# Mutating a minibinder against a DinB-like protein

The target is a DinB-like domain-containing protein from Cytophagales, possibly one domain of a longer chain. Its site combines a helical surface, where aliphatic side chains lie among glutamates, with neighboring loops.

Target sequence: MRVEVDRITSLLTAIYDGEAWHGPSTQEILTGITPEMAVFRPSPTVHNIAELAVHLTNWRIFVLEKLTDSVSFDIILNSEADWSVINELTDDKWQEILDNLQETQEELVETLGRISSHKLNDQVPGRRYNYYTLLHGMLHHEAYHSGQMAHLKKMLV

Starting binder, 65 residues: MKVERLTKRRMKFVIRLVLKIAEKEGITDPDSMLRLYERLVEKYFGQLVPEDEREEVRRVFEKYQ

Here is the predicted structure of the unmutated complex.
């Protein structure tokens, strides 16, 4: 039975691709962002849009690894895998960041299409929570960071 | 410890991480990048890198010279 997984997948698709119920999707926010806009930050301690995009990609990889039952994979908090520092970007490198974000979303949706709702009750390997919590947490995580991206974008108008 | 090729997703993850760390630390030579790649594969996936993958990845790092 897949109804609950399909519902979560629809929410993850909507927050990234649109149409998100209560605001712009991640893709809509990123539309028209240039490399110069992507590296903008209002102060030295604020993550910019480029860093937020890489951060979303890497945490999607964490979820993908856990969906394939990897016990050992983890992202060390505040490491380069958690947060890169990106102060300058070429057009090509910015396009690579966007492509990686798109590719990991596609892989996530494909992977979720192959699991049953029974897996939602399983404990995530190496964690003290289940896949239900992981996937809803991922949805909340993207909403949280896409809101930060949208706010940064507004500062550039 | 297993000697096994990484999946495409895992290989791309490690390569991107090597490139970010190398940029930050001023590492420019492909041999040093490859050693970092091997260390990170072991760290994140508990695996050793087979020779055919080493050669493939070395060529990727040579393009970033």

Helix 1 of the binder runs from target L64, E65 and E107, past I61, to loop residues E80, A81 and S84, while helix 2 meets target F73. All structures and binding changes come from a computational prediction of each variant's interface; none is measured. Mutations are always in the binder, and each design is compared with its parent, the best design so far.

## 1. L17->Q + Y44->A

L17 on helix 1 rests against target E80 and A81, and Y44 on helix 2 against target F73. The modelled interaction gets much weaker, with no reliable placement of the binder. Both mutations remove nonpolar surface facing the loops, so either could be responsible.

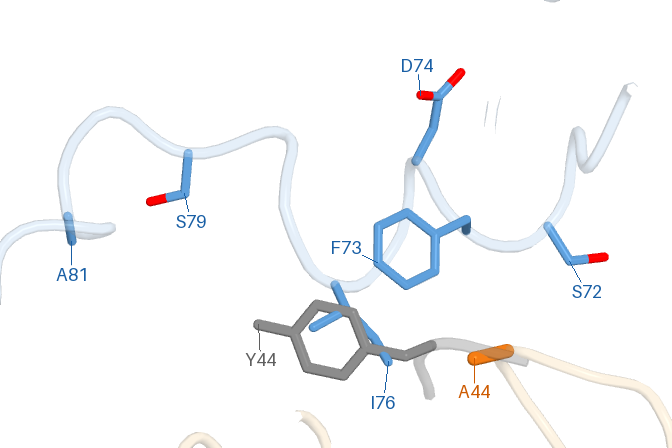
Y44->A near target F73, I76 and A81, with the old side chain gray, the new one orange and target residues blue. The close-ups each come from a single predicted structure, whose polar contacts are dashed; the text goes by what most predictions agree on, which may be fewer bonds.

## 2. K12->Y + Y44->Q

K12 on helix 1 forms a salt bridge with target E103, while Y44 touches target F73. This pair is predicted to impair binding. The pose is uncertain, but losing a charge pair, ring packing or both is a plausible cause.

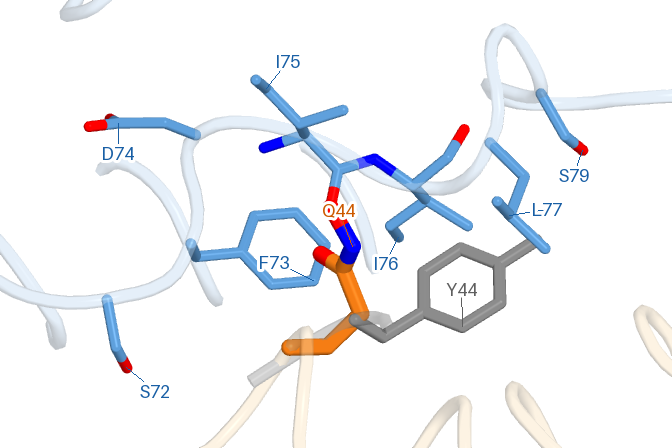
Y44->Q beside target S72, F73 and D74.

## 3. F13->W

F13 on helix 1 sits among target N58, I61, F73 and A81, where helix and loops meet. Tryptophan is computed to be unfavorable and yields no dependable pose. Since it keeps the aromatic character, its larger ring may simply fit this space poorly.

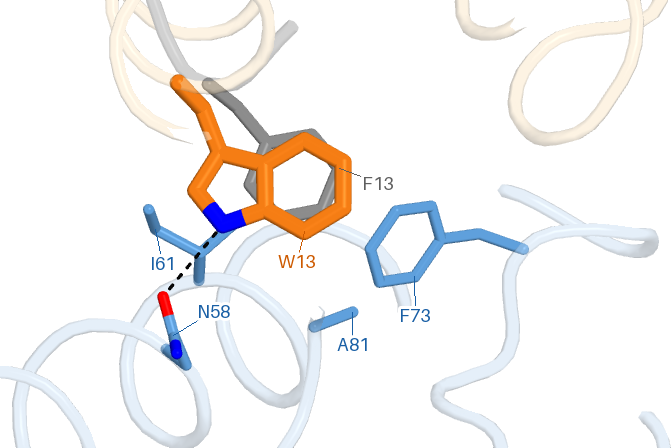
F13->W among target N58, I61, F73 and A81.

## 4. F13->I + Y44->W

Both original rings contact target F73, one from each of the first two binder helices. The replacements are predicted to impair binding severely, and their contacts cannot be assigned. Branched isoleucine may fill the phenylalanine's space badly, or tryptophan may crowd the loop.

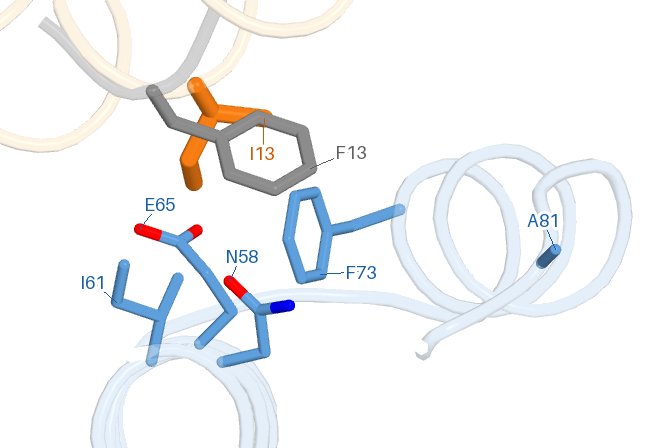
F13->I with target N58, I61, F73 and A81.

## 5. E23->K + R35->S

Neither E23 on helix 1 nor R35 on helix 2 touches the target consistently. The modelled interaction gets weaker and the binder's placement becomes uncertain. Interface contacts do not explain this result.

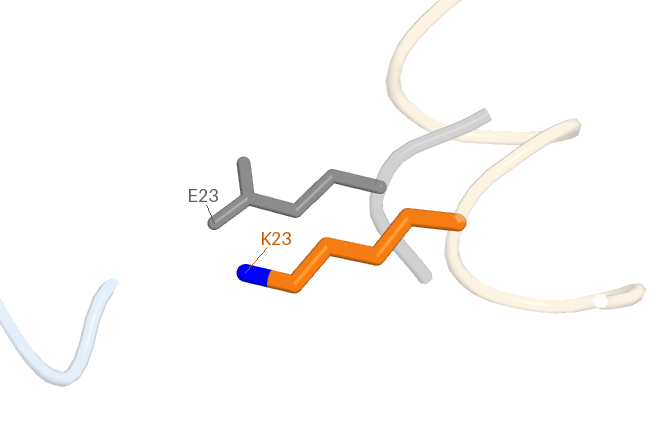
E23->K, with no target residue near enough to draw.

## 6. I21->L + F45->L

I21 on helix 1 lies against target E80, and F45 on helix 2 against target F73. The two leucines are computed to be unfavorable, leaving no trustworthy pose. Both positions stay hydrophobic, which suggests that shape or size matters in at least one.

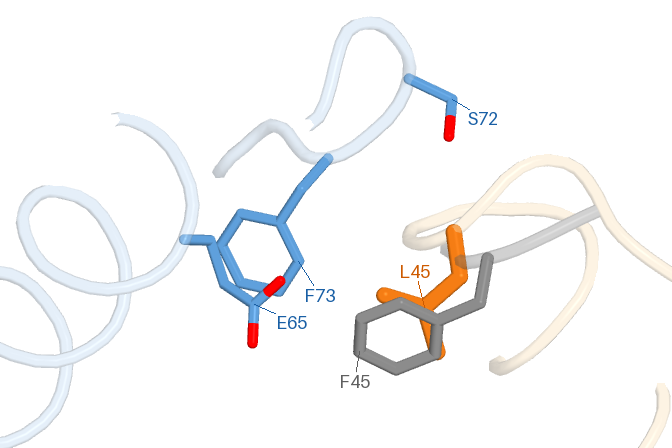
F45->L near target E65, S72 and F73.

## 7. Y44->H

Here only Y44, a packing partner of target F73, changes. With histidine the modelled interaction gets much weaker. No clear binding mode emerges, but a smaller, more polar ring is probably a poor companion for the target's phenylalanine.

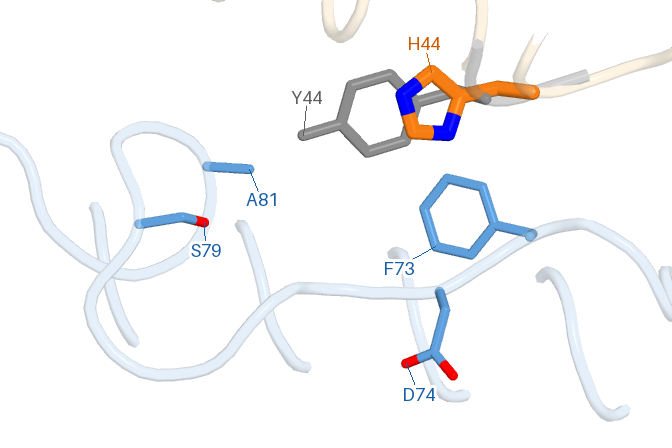
Y44->H beside target F73, D74, S79 and A81.

## 8. R16->T + Y44->L

R16 on helix 1 reaches target N100, and Y44 leans on target F73. The combination is computed to be strongly unfavorable, with the geometry unresolved. Leucine may be unable to stand in for a flat ring, though threonine also shortens the reach at position 16 and suits helices less well.

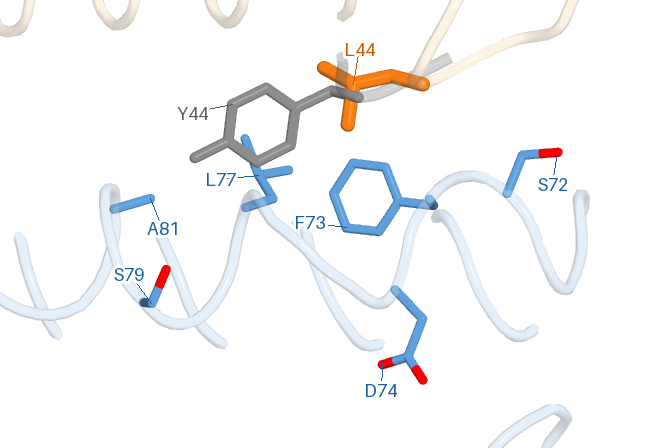
Y44->L near target F73, L77 and A81.

## 9. K20->Q

K20 on helix 1 lies against target S84. Glutamine is predicted to improve binding, and this design becomes the parent.

Q20 keeps the S84 contact and hydrogen bonds to the backbone of target E80. E80 also changes binder partners, giving up its salt bridge with K24 for one with K43 and a hydrogen bond from Y44. Loops often expose backbone groups, and a neutral amide that both donates and accepts hydrogen bonds probably suits them well.

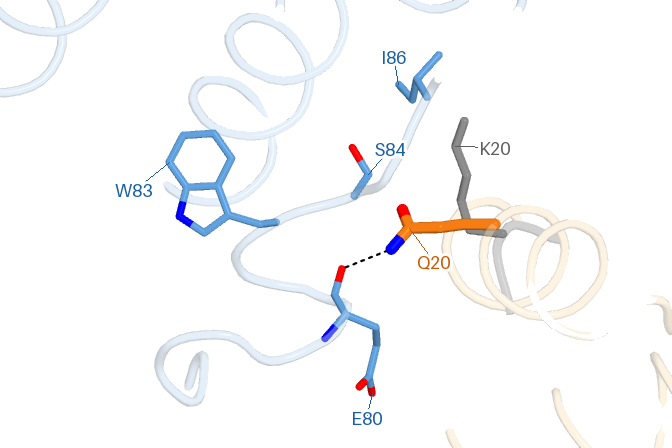
K20->Q with target E80, W83, S84 and I86.

## 10. R10->L + K12->Y

On helix 1, R10 and K12 form salt bridges with target E65 and E103, respectively. Relative to the new parent, the modelled interaction gets weaker. L10 still touches E65, while Y12 finds no lasting partner. The lost charge pairs probably outweigh the contacts that binder Y44 gains with target I76 and S79.

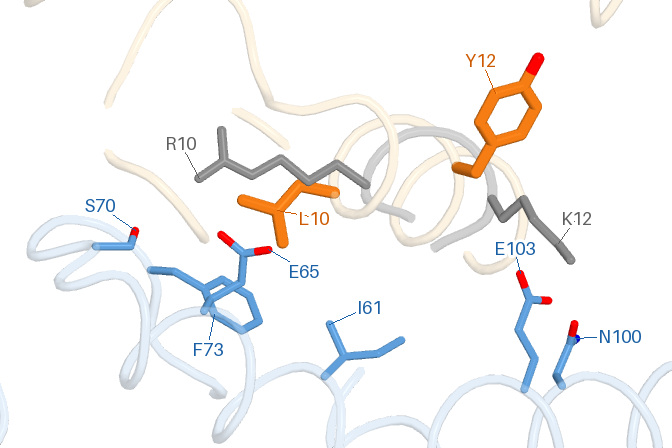
R10->L + K12->Y with target E65, N100 and E103.

## 11. Y44->S

In this parent, Y44 contacts target F73, E80 and A81 and hydrogen bonds to E80. Serine is predicted to impair binding greatly, and the binder has no well-defined position. A hydroxyl on so short a side chain presumably replaces neither the ring's surface nor its reach.

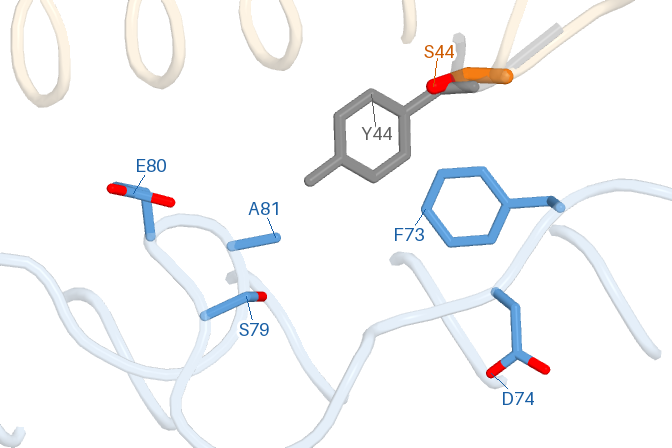
Y44->S near target F73, E80 and A81.

## 12. F13->Q + K43->L

F13 nestles among target N58, I61, F73 and A81, while K43 on helix 2 pairs with target E80. The modelled interaction gets far weaker, without a credible pose. Burying a polar amide in largely nonpolar surroundings is a likely cost, although removing the lysine's charge may contribute.

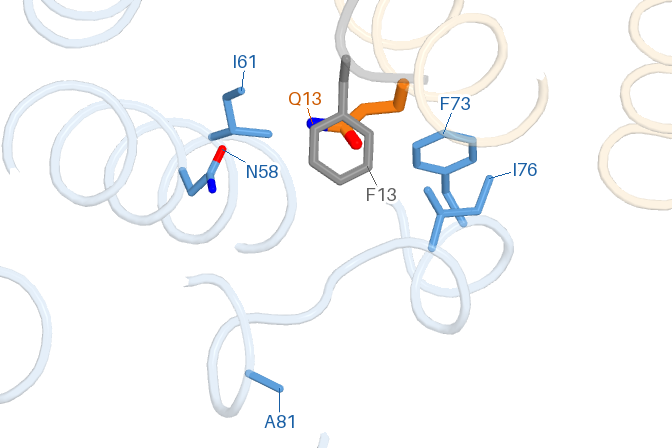
F13->Q among target N58, I61, F73 and A81.

## 13. R9->H + Y44->K

R9 on helix 1 lies along target I61, L64 and E107 and forms salt bridges with E65 and E107; Y44 meets target F73, E80 and A81. These mutations are computed to be highly unfavorable, and the new contacts are uncertain. Given designs 7 and 11, losing the tyrosine could be enough, so histidine's effect cannot be judged.

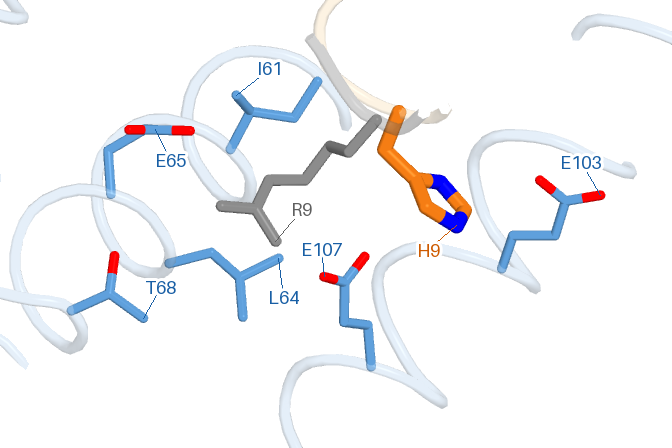
R9->H, laid onto the earlier design's pose, near target I61, L64, E65 and E107.

## 14. F13->L + R16->N

F13 spans target N58, I61, F73 and A81, and R16 touches target N100. Shortening both is predicted to impair binding sharply. The complex has no settled arrangement; leucine may underfill the phenylalanine's space, and asparagine may fall short of the target.

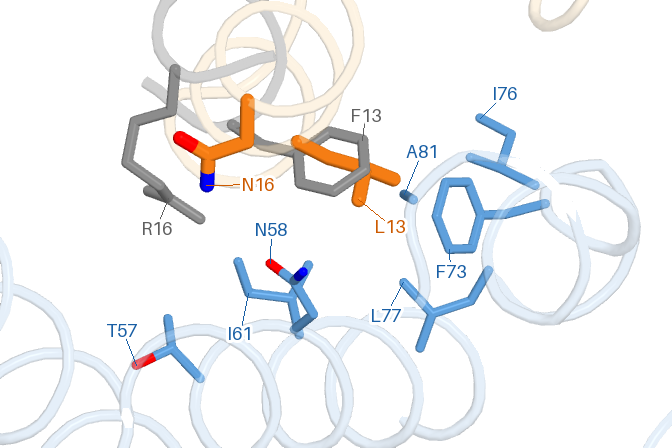
F13->L + R16->N with target T57, N58, I61 and F73.

## 15. R9->F

R9 combines packing against target I61 and L64 with charge pairing to E65 and E107. Phenylalanine makes the modelled interaction weaker. Its ring contacts target E103, T104 and E107, leaving I61 and L64. Binder R10 also loses its packing against E65, and K43 and Y44 lose their polar links to target E80. A wholly nonpolar ring may sit poorly among these glutamates.

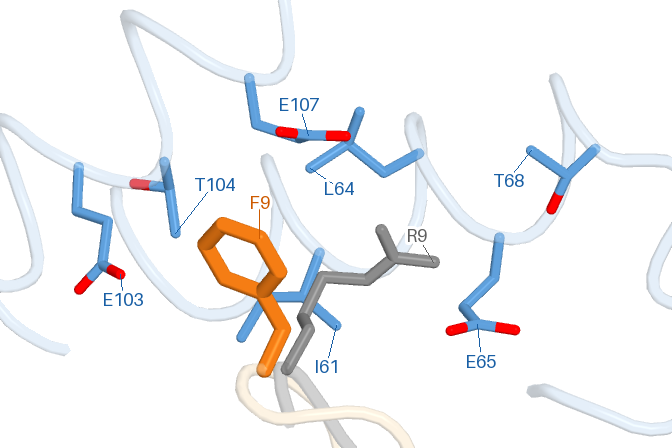
R9->F near target L64, E103, T104 and E107.

## 16. R9->Y + K43->Q

R9 covers target I61 and L64 while pairing with E65 and E107, and K43 pairs with target E80. Together the mutations are computed to be favorable, and both pass into the parent.

Y9 retains the packing on I61, L64 and E107 and hydrogen bonds to E65, whereas Q43 only grazes target S72. Binder K24 regains E80 as Y44 loses its hydrogen bond there, and binder K8 and R16 pick up target E103 and V54, respectively. The contrast with phenylalanine suggests that a hydroxyl helps a ring fit this acid-edged patch, but Q43 may share the credit.

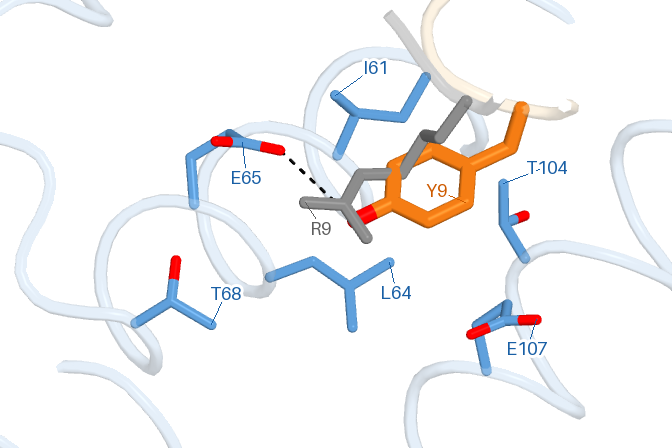
R9->Y among target I61, L64, E65 and E107.

## 17. L17->V + E23->L

L17 contacts target E80 and A81, while E23 has no regular target partner. The modelled interaction gets stronger, making this the next parent.

V17 sits against A81, L23 brushes target V85, and binder Q20 now packs against E80. The new K8 and R16 contacts disappear, as does the hydrogen bond from Y9 to target E65, so that bond seems dispensable. A smaller residue at 17 may let the loop settle, or removing a negative charge may help near an acidic site; the two effects are not separated.

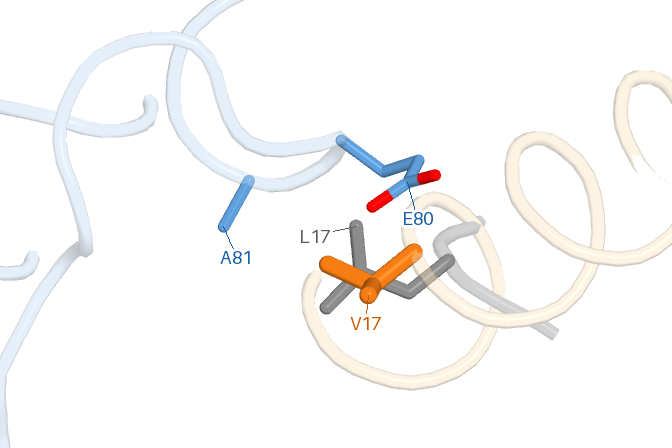
L17->V beside target E80 and A81.

## 18. T7->K + E42->A

T7 lies in a binder loop and E42 on helix 2, neither in sustained contact with the target. The pair is predicted to impair binding. K7 nevertheless forms a salt bridge with target E107, and binder Y9 recovers its hydrogen bond to target E65. These added contacts leave the decline unexplained.

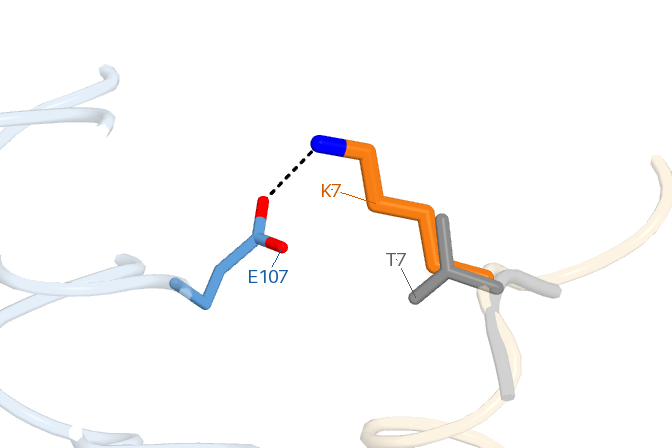
T7->K with target E107.

## 19. V18->A + Y44->F

V18 on helix 1 makes no persistent target contact; Y44 now rests on target F73 and has a backbone hydrogen bond with target S72. Predicted binding is essentially unchanged, and the parent is kept. F44 preserves both contacts and adds target A81, binder V17 gains target E80, and A18 remains without a partner. The six-membered ring thus appears to matter more than its hydroxyl.

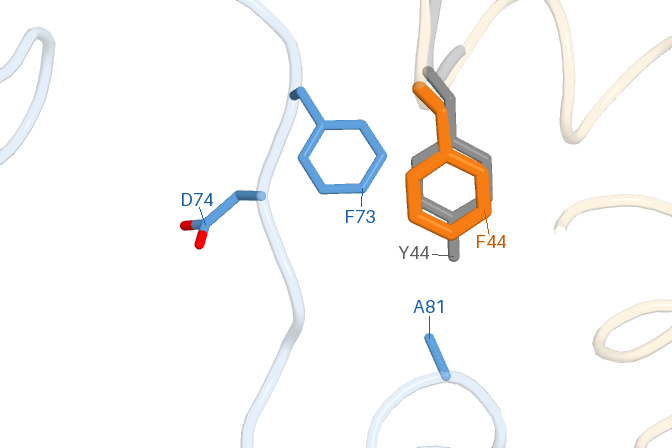
Y44->F near target F73, D74 and A81.

## What the target wants from a binder

The best is design 17, carrying R9->Y + L17->V + K20->Q + E23->L + K43->Q. Its modelled interaction is much stronger than that of the starting binder, and its interface is confidently predicted.

Final sequence: MKVERLTKYRMKFVIRVVLQIALKEGITDPDSMLRLYERLVEQYFGQLVPEDEREEVRRVFEKYQ

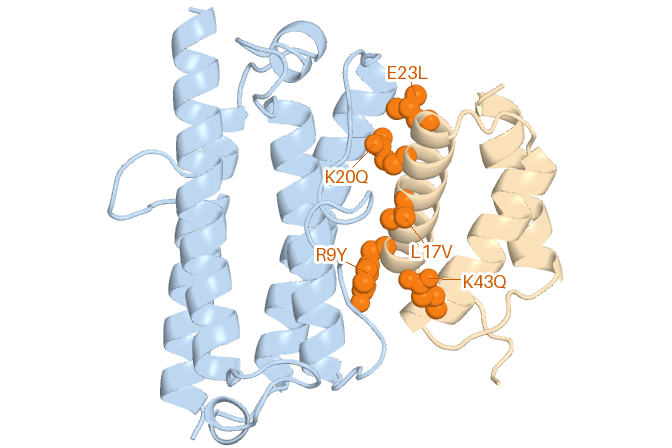
The final complex, with the target pale blue, the binder pale orange and side chains that differ from the start as orange spheres.

The predictions favor an aromatic cluster around target F73, formed by binder F13, Y44 and F45. Position 13 does best with phenylalanine, although only tryptophan is tested alone. Position 44 accepts tyrosine or phenylalanine, and the case for F45 rests on one paired mutation.

On the target's helical surface, they favor binder Y9 over I61 and L64, with positive residues at 10 and 12 facing E65 and E103. In the final model, binder R16 also hydrogen bonds to target N58, and binder Y64 on helix 3 to target K93. Along the loop, they favor glutamine at 20, which ends up bonded to the backbone of target V85, with binder I21 and K24 engaging target E80. V17 and L23 are supported only as a pair, as are Y9 and Q43.

The predictions argue against small or strongly polar residues at 44, a bulkier ring at 13, phenylalanine at 9, and removing the positive charges at 10 and 12 together.